The starting design was a 63-residue minibinder that laid its helix along a hydrophobic surface of the heme NO binding protein from Blastopirellula retiformator and paired its first strand with a target strand. All structures and binding outcomes here came from computation, and none was measured.

Target: MRGIVFCEFLDWVEDRYGLTMVDRIILRSELATGGAYTSIGDYDHDELRQLVAQLSSATQTTESELLHCLGARLFARSFEFFPRYFGSDHSAFDVLSNVDERIRVEIRTLYPDADVLKFEWGHEASQQWSFAYRSSLACADLVEGMLTASVERFRDQIELEREELEIEHEPAVCFRLTTRDPILTHPALTH

Starting binder: MDKRIFLLLVFIAYLVYRLFYADSDEPAEFYIERYDDDDGSPLEPYVFTFYNGERDVRYERRN

Predicted starting complex, target first:
């Protein structure tokens, strides 16, 4: 697990609960790092689990709620991390466009005879998407926080639903994203 | 809307991989599906596979 996850968690705990709470959850945890993280380091997932568990115990807030908040923060902060991985562009949309171009190049390399762009953009208004992965890959509460924060950036209303399922007989989670028509822009203007 | 939602989901998959799974020897697989507007059936299932913190993305169409 990248050290930036721990740094962002502890910064959020300090912002929300104060530095005394940060010291408390570190002292009550059994951390090989002693709570000292660098953003570019790699650390054991269990250290985050312990810190979240101690904060949950101290604050009448469930681990699920705390992980959701962390996911939302990591997404919101990702626009500051992202330029390091995809170039010097400062716009989130410029970064997302660079990801799209790389995906297009990769697909054209693997499937040179396919009109892959027609498949990806053939429908003007799809109302439903799903995003699924095996649950062992990442905590669903944290990913839900990321998705919730990400869909809030759209002016259009996007509904997010979560479902537990199996992929190849392994536990998995599926998130469904449903867009609504822009009816809200129309009724608001008429009143 | 479709392109921006698709890119958003790919970005979330990449972010999850880079933050939590980049030090793993195993590939990370994410399944992204679009549904038909008329009957809700899947149109084009995509499997995205990330490897070892590289920016290498492999797209595979589901049969």
């Amino acid at each position: 697990m990248r050290g930036i996850v721990f740094c962002e968690f502890l910064d959020w705990v300090e912002d929300r609960y104060g530095l005394t709470m940060v010291d408390r959850i570190i002292l009550r945890s059994e951390l090989a790092t002693g709570g000292a993280y660098t953003s570019i380091g790699d650390y054991d997932h269990d250290e985050l689990r312990q810190l979240v568990a101690q904060l949950s115990s101290a604050t009448q807030t469930t681990e699920s709620e705390l992980l959701h908040c962390l996911g939302a923060r990591l997404f919101a902060r990702s626009f500051e991390f992202f330029p390091r991985y995809f170039g010097s562009d400062h716009s989130a949309f410029d970064v997302l466009s660079n990801v799209d171009e790389r995906i297009r190049v990769e697909i054209r390399t693997l499937y040179p005879d396919a009109d892959v762009l027609k498949f990806e953009w053939g429908h003007e208004a799809s109302q439903q998407w799903s995003f699924a992965y095996r649950s062992s890959l990442a905590c669903a509460d944290l990913v839900e926080g990321m998705l919730t924060a990400s869909v809030e950036r759209f002016r259009d209303q996007i509904e997010l639903e979560r479902e537990e399922l199996e992929i190849e007989h392994e536990p998995a989670v599926c998130f469904r994203l449903t867009t609504r028509d822009p009816i809200l822009t129309h009724p608001a203007l008429t009143h | 809307m479709d392109k921006r939602i698709f890119l958003l989901l790919v970005f979330i998959a990449y972010l999850v991989y880079r933050l939590f799974y980049a030090d793993s020897d195993e590939p990370a697989e994410f399944y992204i599906e679009r549904y038909d507007d008329d009957d809700g059936s899947p149109l084009e299932p995509y499997v995205f596979t990330f490897y070892n913190g590289e920016r290498d993305v492999r797209y595979e169409r589901r049969n």

Each step made a few swaps in the parent sequence, the best binder so far, and they carried forward only if the prediction improved.

The first step changed Asp2 to Ser, Arg4 to Leu and Tyr35 to His. On the target, Asp2 had touched Ser126, Arg4 had touched Phe154, and Tyr35 had lain along Gln128 to Ser130. Predicted affinity barely moved. His35 kept the hydrogen bonds to target Gln128 and Ser130, which probably preserved the strand pairing.

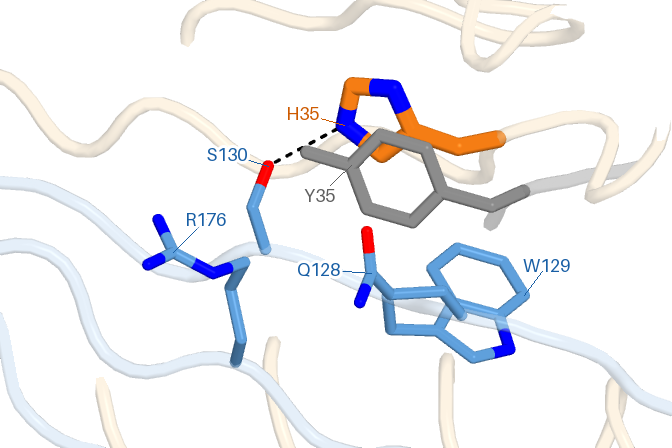
Tyr35 to His beside target Gln128 and Ser130, with the old side chain gray, the new one orange and target residues blue. Each close-up shows one of several predicted models, with close polar atoms joined by dashes; the text counts only contacts that most of the models share.

Next came Leu15 to Phe, Leu19 to Arg and Glu60 to Ile. Leu15 had rested on target Ser78 and Met146, and Leu19 on target Val5 and Leu74, while Glu60 grazed target Tyr111. The predicted loss was large, and the binder could not be placed reliably. Extra bulk or charge may have disrupted the helix's hydrophobic face.

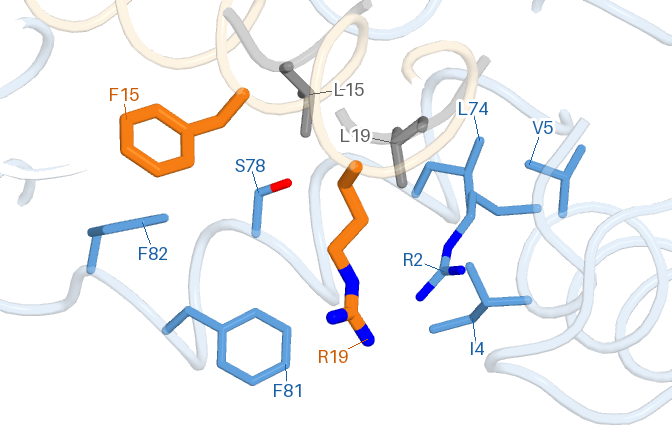
Leu19 to Arg and Leu15 to Phe near target Val5, Leu74 and Ser78.

Lys3 to Phe, Val16 to Tyr and Tyr31 to Gln replaced residues touching target Trp121, Met146 and Ile167, respectively. This variant underperformed badly in silico and had no dependable binding geometry. Perhaps tyrosine overfilled the space that valine had occupied, though the swaps were not separated.

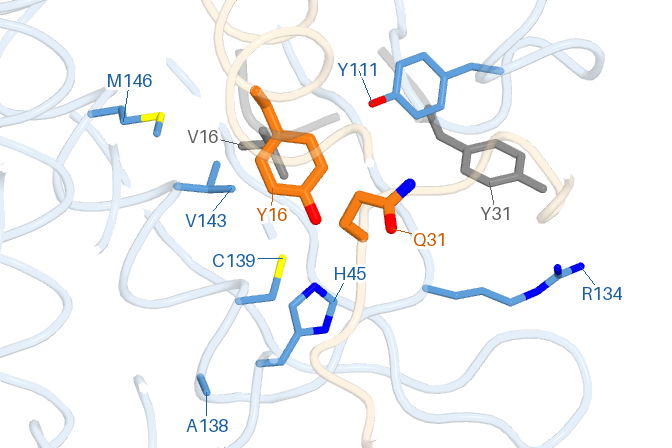
Val16 to Tyr and Tyr31 to Gln with target Arg134, Val143 and Met146.

Another step combined Leu15 to Val, Arg34 to Ser and Arg58 to Lys. Leu15 had contacted target Ser78 and Met146, Arg34 had reached target His123, Ser126 and Trp129, and Arg58 had no regular partner. The predicted effect was neutral. The shorter side chains retained target Met146 and Trp129, suggesting that the extra reach was dispensable.

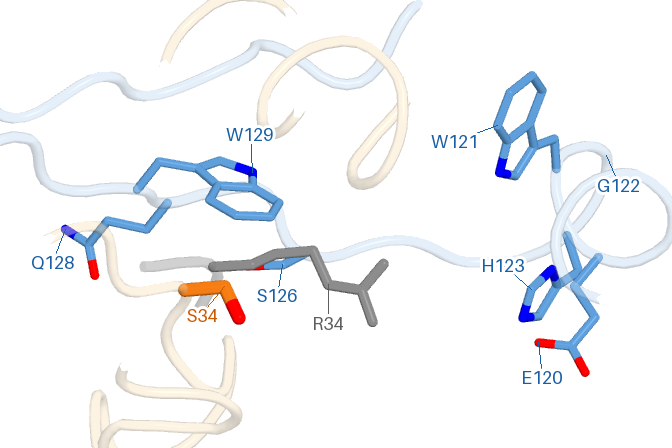
Arg34 to Ser near target His123, Ser126 and Trp129.

Within the helix, Ala13 to Ile and Phe20 to Trp enlarged two side chains. Ala13 had faced target Phe131, and Phe20 had sat among target Met1, Val5, Leu142 and Met146. Predicted affinity stayed about level. Ile13 kept its partner while Trp20 held only target Met1 and Leu142, so the added bulk apparently bought no better fit.

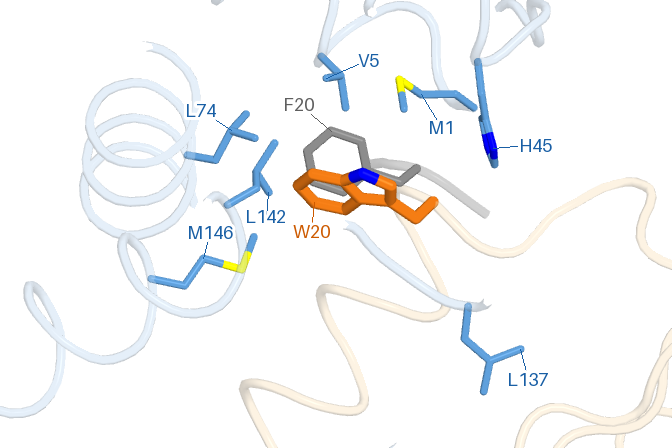
Phe20 to Trp among target Met1, Val5, Leu142 and Met146.

The first strand and following loop then received Ile32 to Pro, Glu33 to Tyr and Asp37 to Glu. Ile32 had leaned on target Trp129 and Phe131, while the other two hydrogen-bonded to the target backbone at Ser130 and Gln127. Predicted affinity decreased sharply, and no trustworthy complex emerged. Proline lacks a backbone amide hydrogen and fits strands poorly, making it a plausible cause.

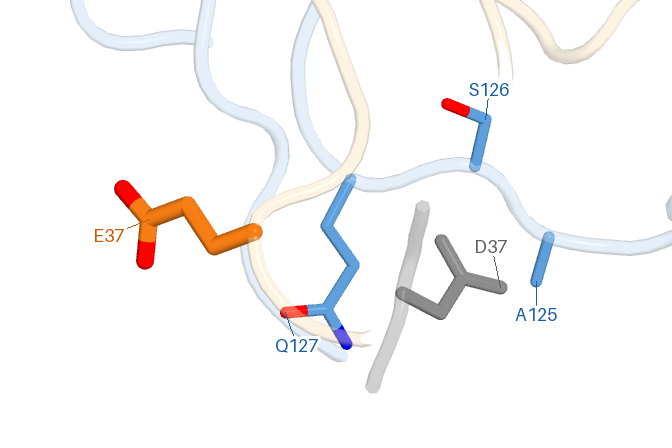
Asp37 to Glu, overlaid on the earlier design's pose, near target Ser126 and Gln127.

Asp2 to Ser was then paired with Arg18 to Tyr. Asp2 had bonded to the backbone of target Ser126, and Arg18 had brushed target Arg2 and Tyr85. The variant roughly matched the parent sequence in silico. Ser2 met target Trp129 and Tyr18 met target Arg2 and Phe82, but binder Phe20 lost some packing, possibly offsetting them.

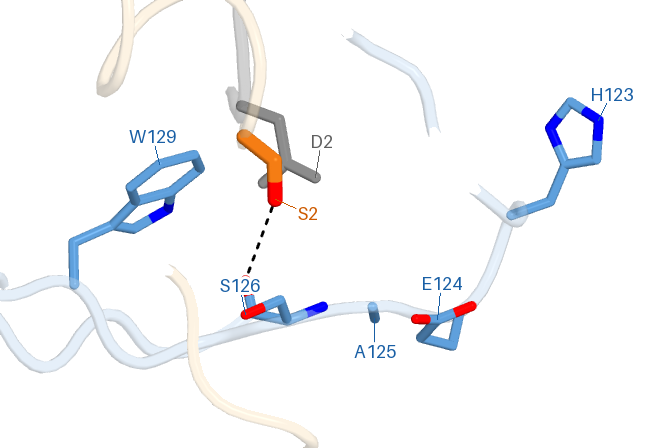
Asp2 to Ser beside target Ser126 and Trp129.

Lys3 to Arg and Arg55 to Ala followed. Lys3, early in the helix, had lain against target Trp121, whereas Arg55, in the third strand, had no lasting contact. The predicted effect was positive, and both swaps entered the parent sequence. Arg3 kept that packing and formed a salt bridge with target Asp100, despite the like charge of target Arg104 nearby. That pairing may have helped, although Ala55, still without a partner, could have contributed indirectly.

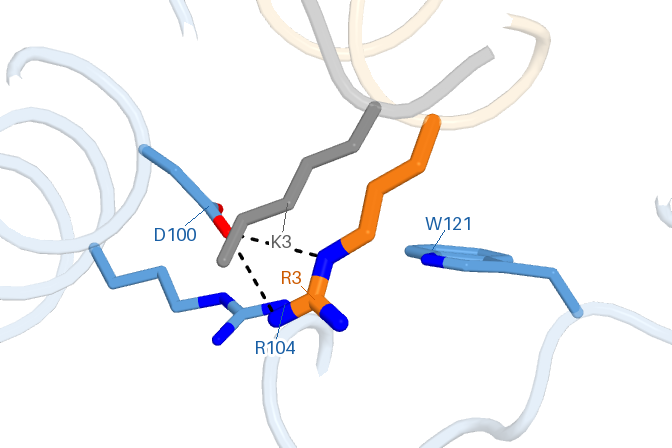
Lys3 to Arg with target Asp100, Arg104 and Trp121.

The next swaps were Asp2 to Asn, Leu9 to Tyr and Phe48 to Tyr. Asp2 had bonded to target Ser126, Leu9 had nestled among target Trp129, Phe131 and Leu177, and Phe48 had no consistent partner. Predicted affinity was much lower. Yet Asn2 and Tyr9 made new hydrogen bonds, and Tyr48 reached target Val99 and Ile103. The contacts did not explain the loss, though burying a larger, more polar group at position 9 might have been costly.

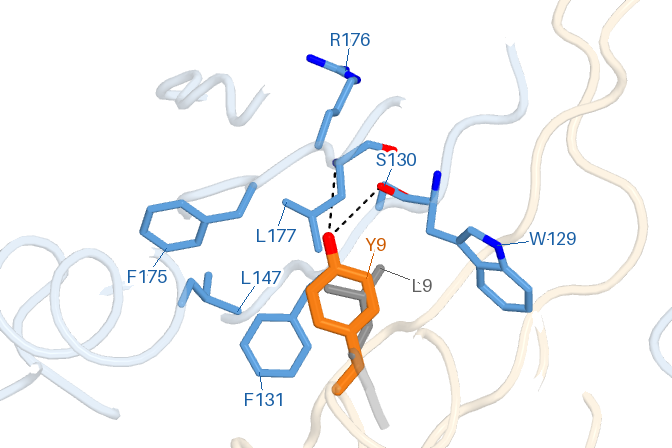
Leu9 to Tyr among target Trp129, Phe131 and Leu177.

Val10 to Ala, Tyr35 to His and Asp37 to Pro came together. Val10 had skimmed target Ile107, Tyr35 had paired with target Gln128, and Asp37 had bonded to target Gln127. This variant outperformed the parent sequence in silico and replaced it. Ala10 grazed target Leu96, His35 maintained the pairing, and Pro37 rested on target Ser126. Proline may have steadied the loop, or alanine let the helix settle, but neither was tested alone.

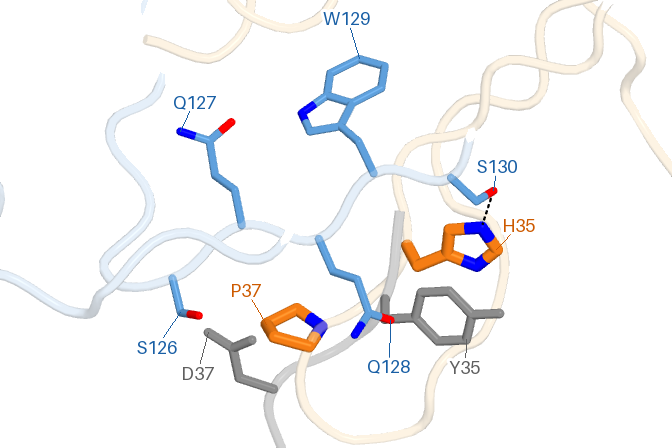
Tyr35 to His and Asp37 to Pro along target Ser126 to Ser130.

Then came Arg3 to His, Phe48 to Leu and Glu54 to Pro. Arg3 had paired with target Asp100, Phe48 by now touched target Val99, and Glu54 brushed target Ser91 and Ala92. Predicted affinity decreased. The binder shifted, His3 lay against target Trp121 without the salt bridge, and Leu48 and Pro54 had no steady partners. Trading arginine for a mostly neutral histidine was one possible reason.

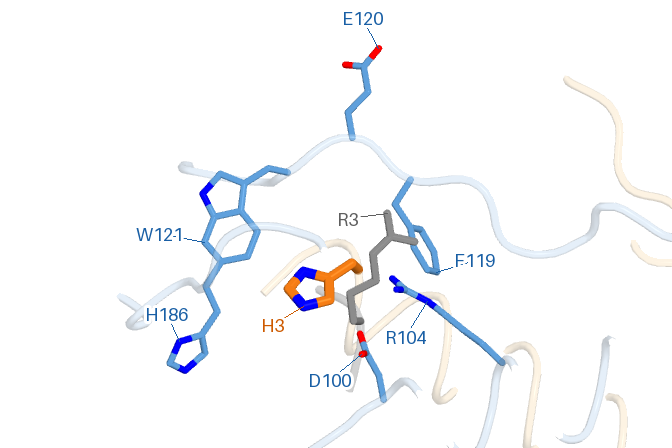
Arg3 to His near target Asp100, Arg104 and Trp121.

Val16 to Ser, Tyr46 to Phe and Arg61 to Lys were tried next. Val16 had touched target Val143, Tyr46 had touched target Ile103 and Trp129, and Arg61 had hydrogen-bonded to target Tyr111. The result was a predicted loss. Ser16 made only glancing contacts, Phe46 met target Ile103 and Trp121, and Lys61 lost the hydrogen bond. Serine may have been too small and polar for its hydrophobic surroundings.

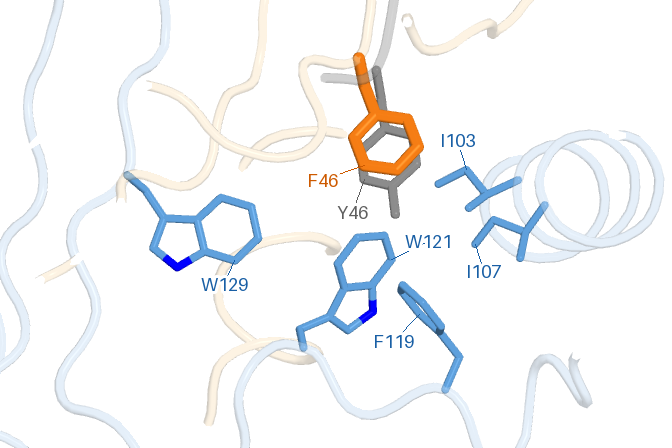
Tyr46 to Phe with target Ile103, Trp121 and Trp129.

Tyr21 to Gly, Ser24 to Asp and Gly53 to Asp altered the helix end and two loops. Tyr21 had leaned on target Leu137, Ser24 had no regular contact, and the Gly53 backbone had bonded to target Ser91. Predicted affinity was essentially unchanged. Gly21 hardly reached the target and neither aspartate found a partner, suggesting that these edge contacts mattered little.

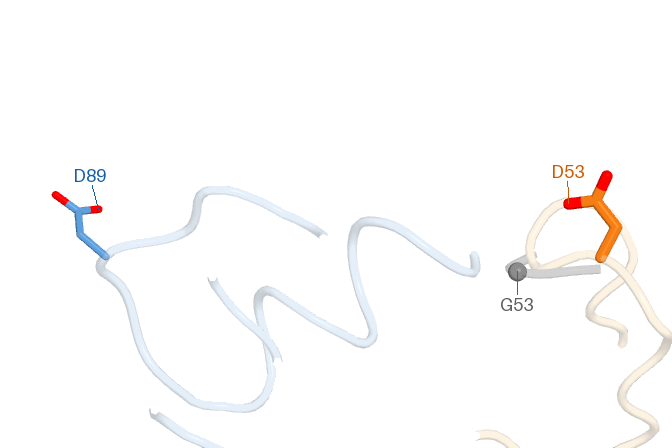
Gly53 to Asp with target Asp89.

Another step made Phe11 to Arg, Arg18 to Asp and Tyr46 to Trp. Phe11 had sat among target Phe75, Ser78, Phe79 and Phe82, Arg18 had formed a salt bridge with target Asp89, and Tyr46 had contacted target Ile103 and Trp129. Predicted affinity increased, and all three were carried forward. Asp18 engaged target Arg2 through a salt bridge and a backbone hydrogen bond, while Trp46 spread across target Ile103, Glu106 and Ile107. Arg11 only skimmed the surface, so the new charge pair and broader ring plausibly outweighed the lost aromatic packing.

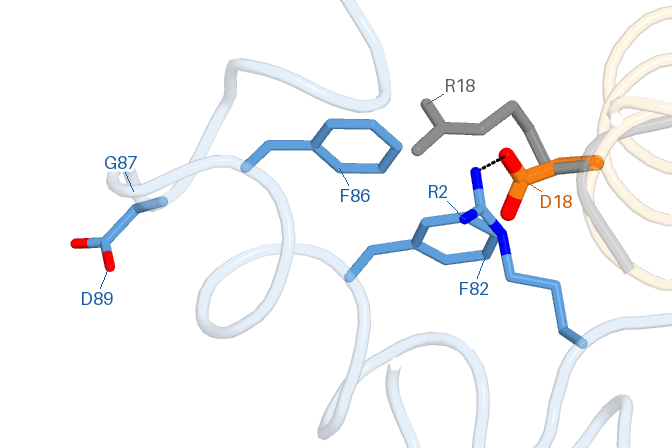
Arg18 to Asp with target Arg2, Phe86 and Asp89.

Phe6 to Ile, His35 to Ala and Phe48 to Leu followed. Phe6 had touched target Ile103 and Trp129, His35 had engaged target Gln128 and Ser130, and Phe48 no longer had a steady partner. The predicted effect was strongly negative. Ile6 kept the same neighbors and Leu48 found none, while Ala35 retained backbone pairing but lost the packing and the bond to target Ser130. Trimming these rings probably loosened the interface or the binder's own core.

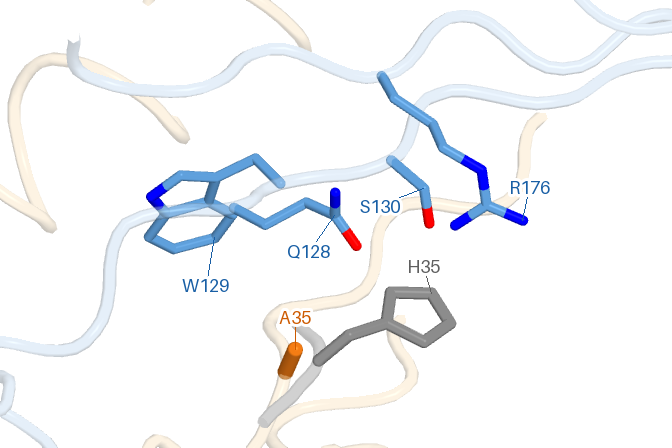
His35 to Ala beside target Gln128 and Ser130.

Next were Arg11 to Phe, Asp18 to Glu and Gly53 to Tyr. Arg11 had grazed target Phe79, Phe93 and Leu96, Asp18 had held target Arg2, and Gly53 had no lasting contact. A large predicted loss followed. Phe11 regained target Phe75 and Phe79 and Tyr53 stayed unengaged, while Glu18 left target Arg2 for Phe82. This hinted that the salt bridge depended on side-chain length as well as charge.

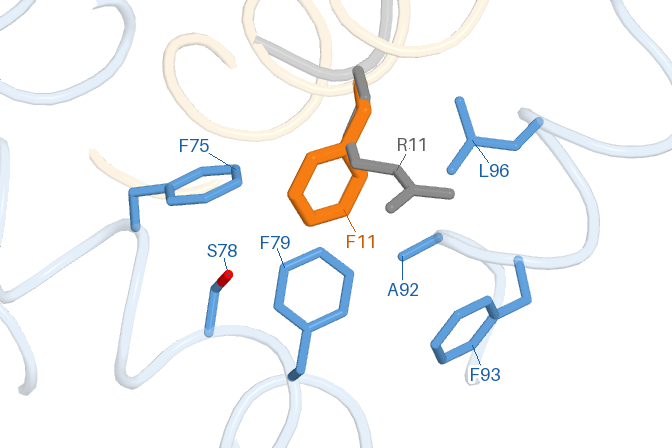
Arg11 to Phe near target Phe75, Phe79 and Leu96.

Asp2 to Ser returned alongside Ile12 to Met. Asp2 had been bonded to target Gln127, and Ile12 had lain among target Phe75, Phe131, Met146 and Leu147. There was no clear predicted gain or loss. Both replacements kept those partners, and flexible methionine seemed to fill the hydrophobic site about as well as isoleucine.

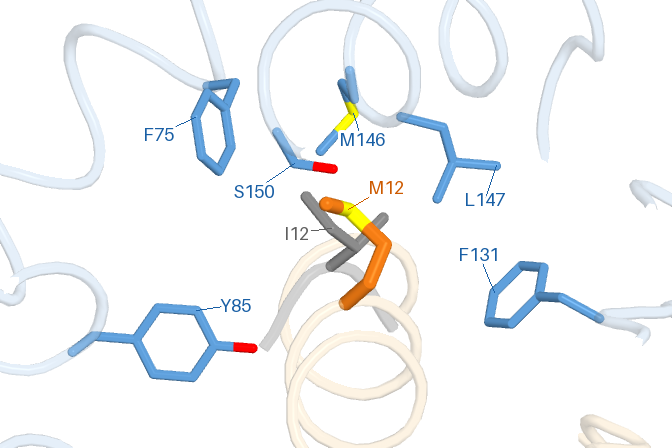
Ile12 to Met among target Phe75, Phe131, Met146 and Leu147.

Ile12 to Thr, Val16 to Tyr and Phe20 to Tyr added hydroxyl groups along the helix. Ile12 had occupied that same site, Val16 had touched target Val143, and Phe20's neighbors had included target Val5 and Leu142. Predicted affinity was far lower, with no credible placement of the binder. Polarity on this greasy face, crowding at position 16, or both were likely responsible.

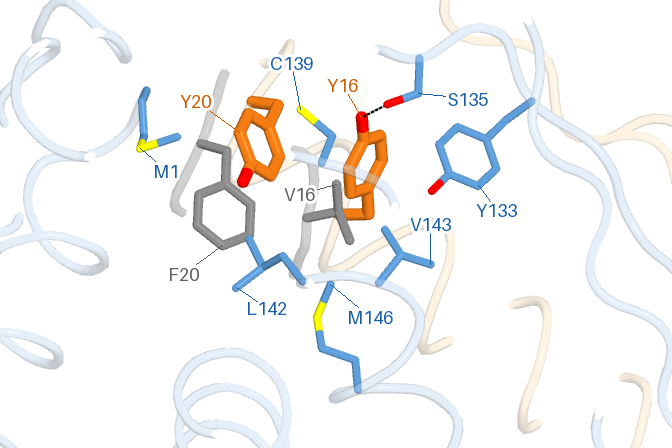
Phe20 to Tyr and Val16 to Tyr near target Leu142, Val143 and Met146.

The best design overall carried Lys3 to Arg, Val10 to Ala, Phe11 to Arg, Arg18 to Asp, Tyr35 to His, Asp37 to Pro, Tyr46 to Trp and Arg55 to Ala. It far outperformed the starting design in silico, and its interface was predicted with confidence.

Final binder: MDRRIFLLLARIAYLVYDLFYADSDEPAEFYIERHDPDDGSPLEPWVFTFYNGEADVRYERRN

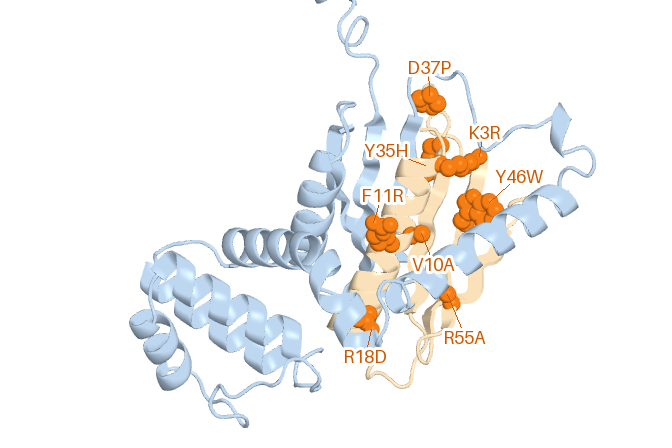
The whole final complex, with the target pale blue, the binder pale orange and side chains that differ from the start as orange spheres.

The predictions favored a hydrophobic helix face, with binder Leu9, Ile12, Val16, Leu19 and Phe20 covering the target from Trp129 and Phe131 across Met146 to Val5. Methionine at 12, valine at 15 and tryptophan at 20 were tolerated. They also favored an intact first strand, with binder positions 31, 33 and 35 paired to target Ala132, Ser130 and Gln128, and a hydrogen-bonding ring, His or Tyr, at 35.

Around that core, predicted gains came with a short acid at binder position 18 facing target Arg2, a broad aromatic at 46 over target Ile103 and Ile107, and arginine at 3, although that residue ended up against target Phe119 without its earlier salt bridge. Because swaps always came in groups, these preferences remained inferences. On the same footing, the predictions argued against proline within the pairing strand, shrinking the rings at binder positions 6, 35 and 48, tyrosine or serine at 16, and polar or charged groups at 9, 12, 19 and 20.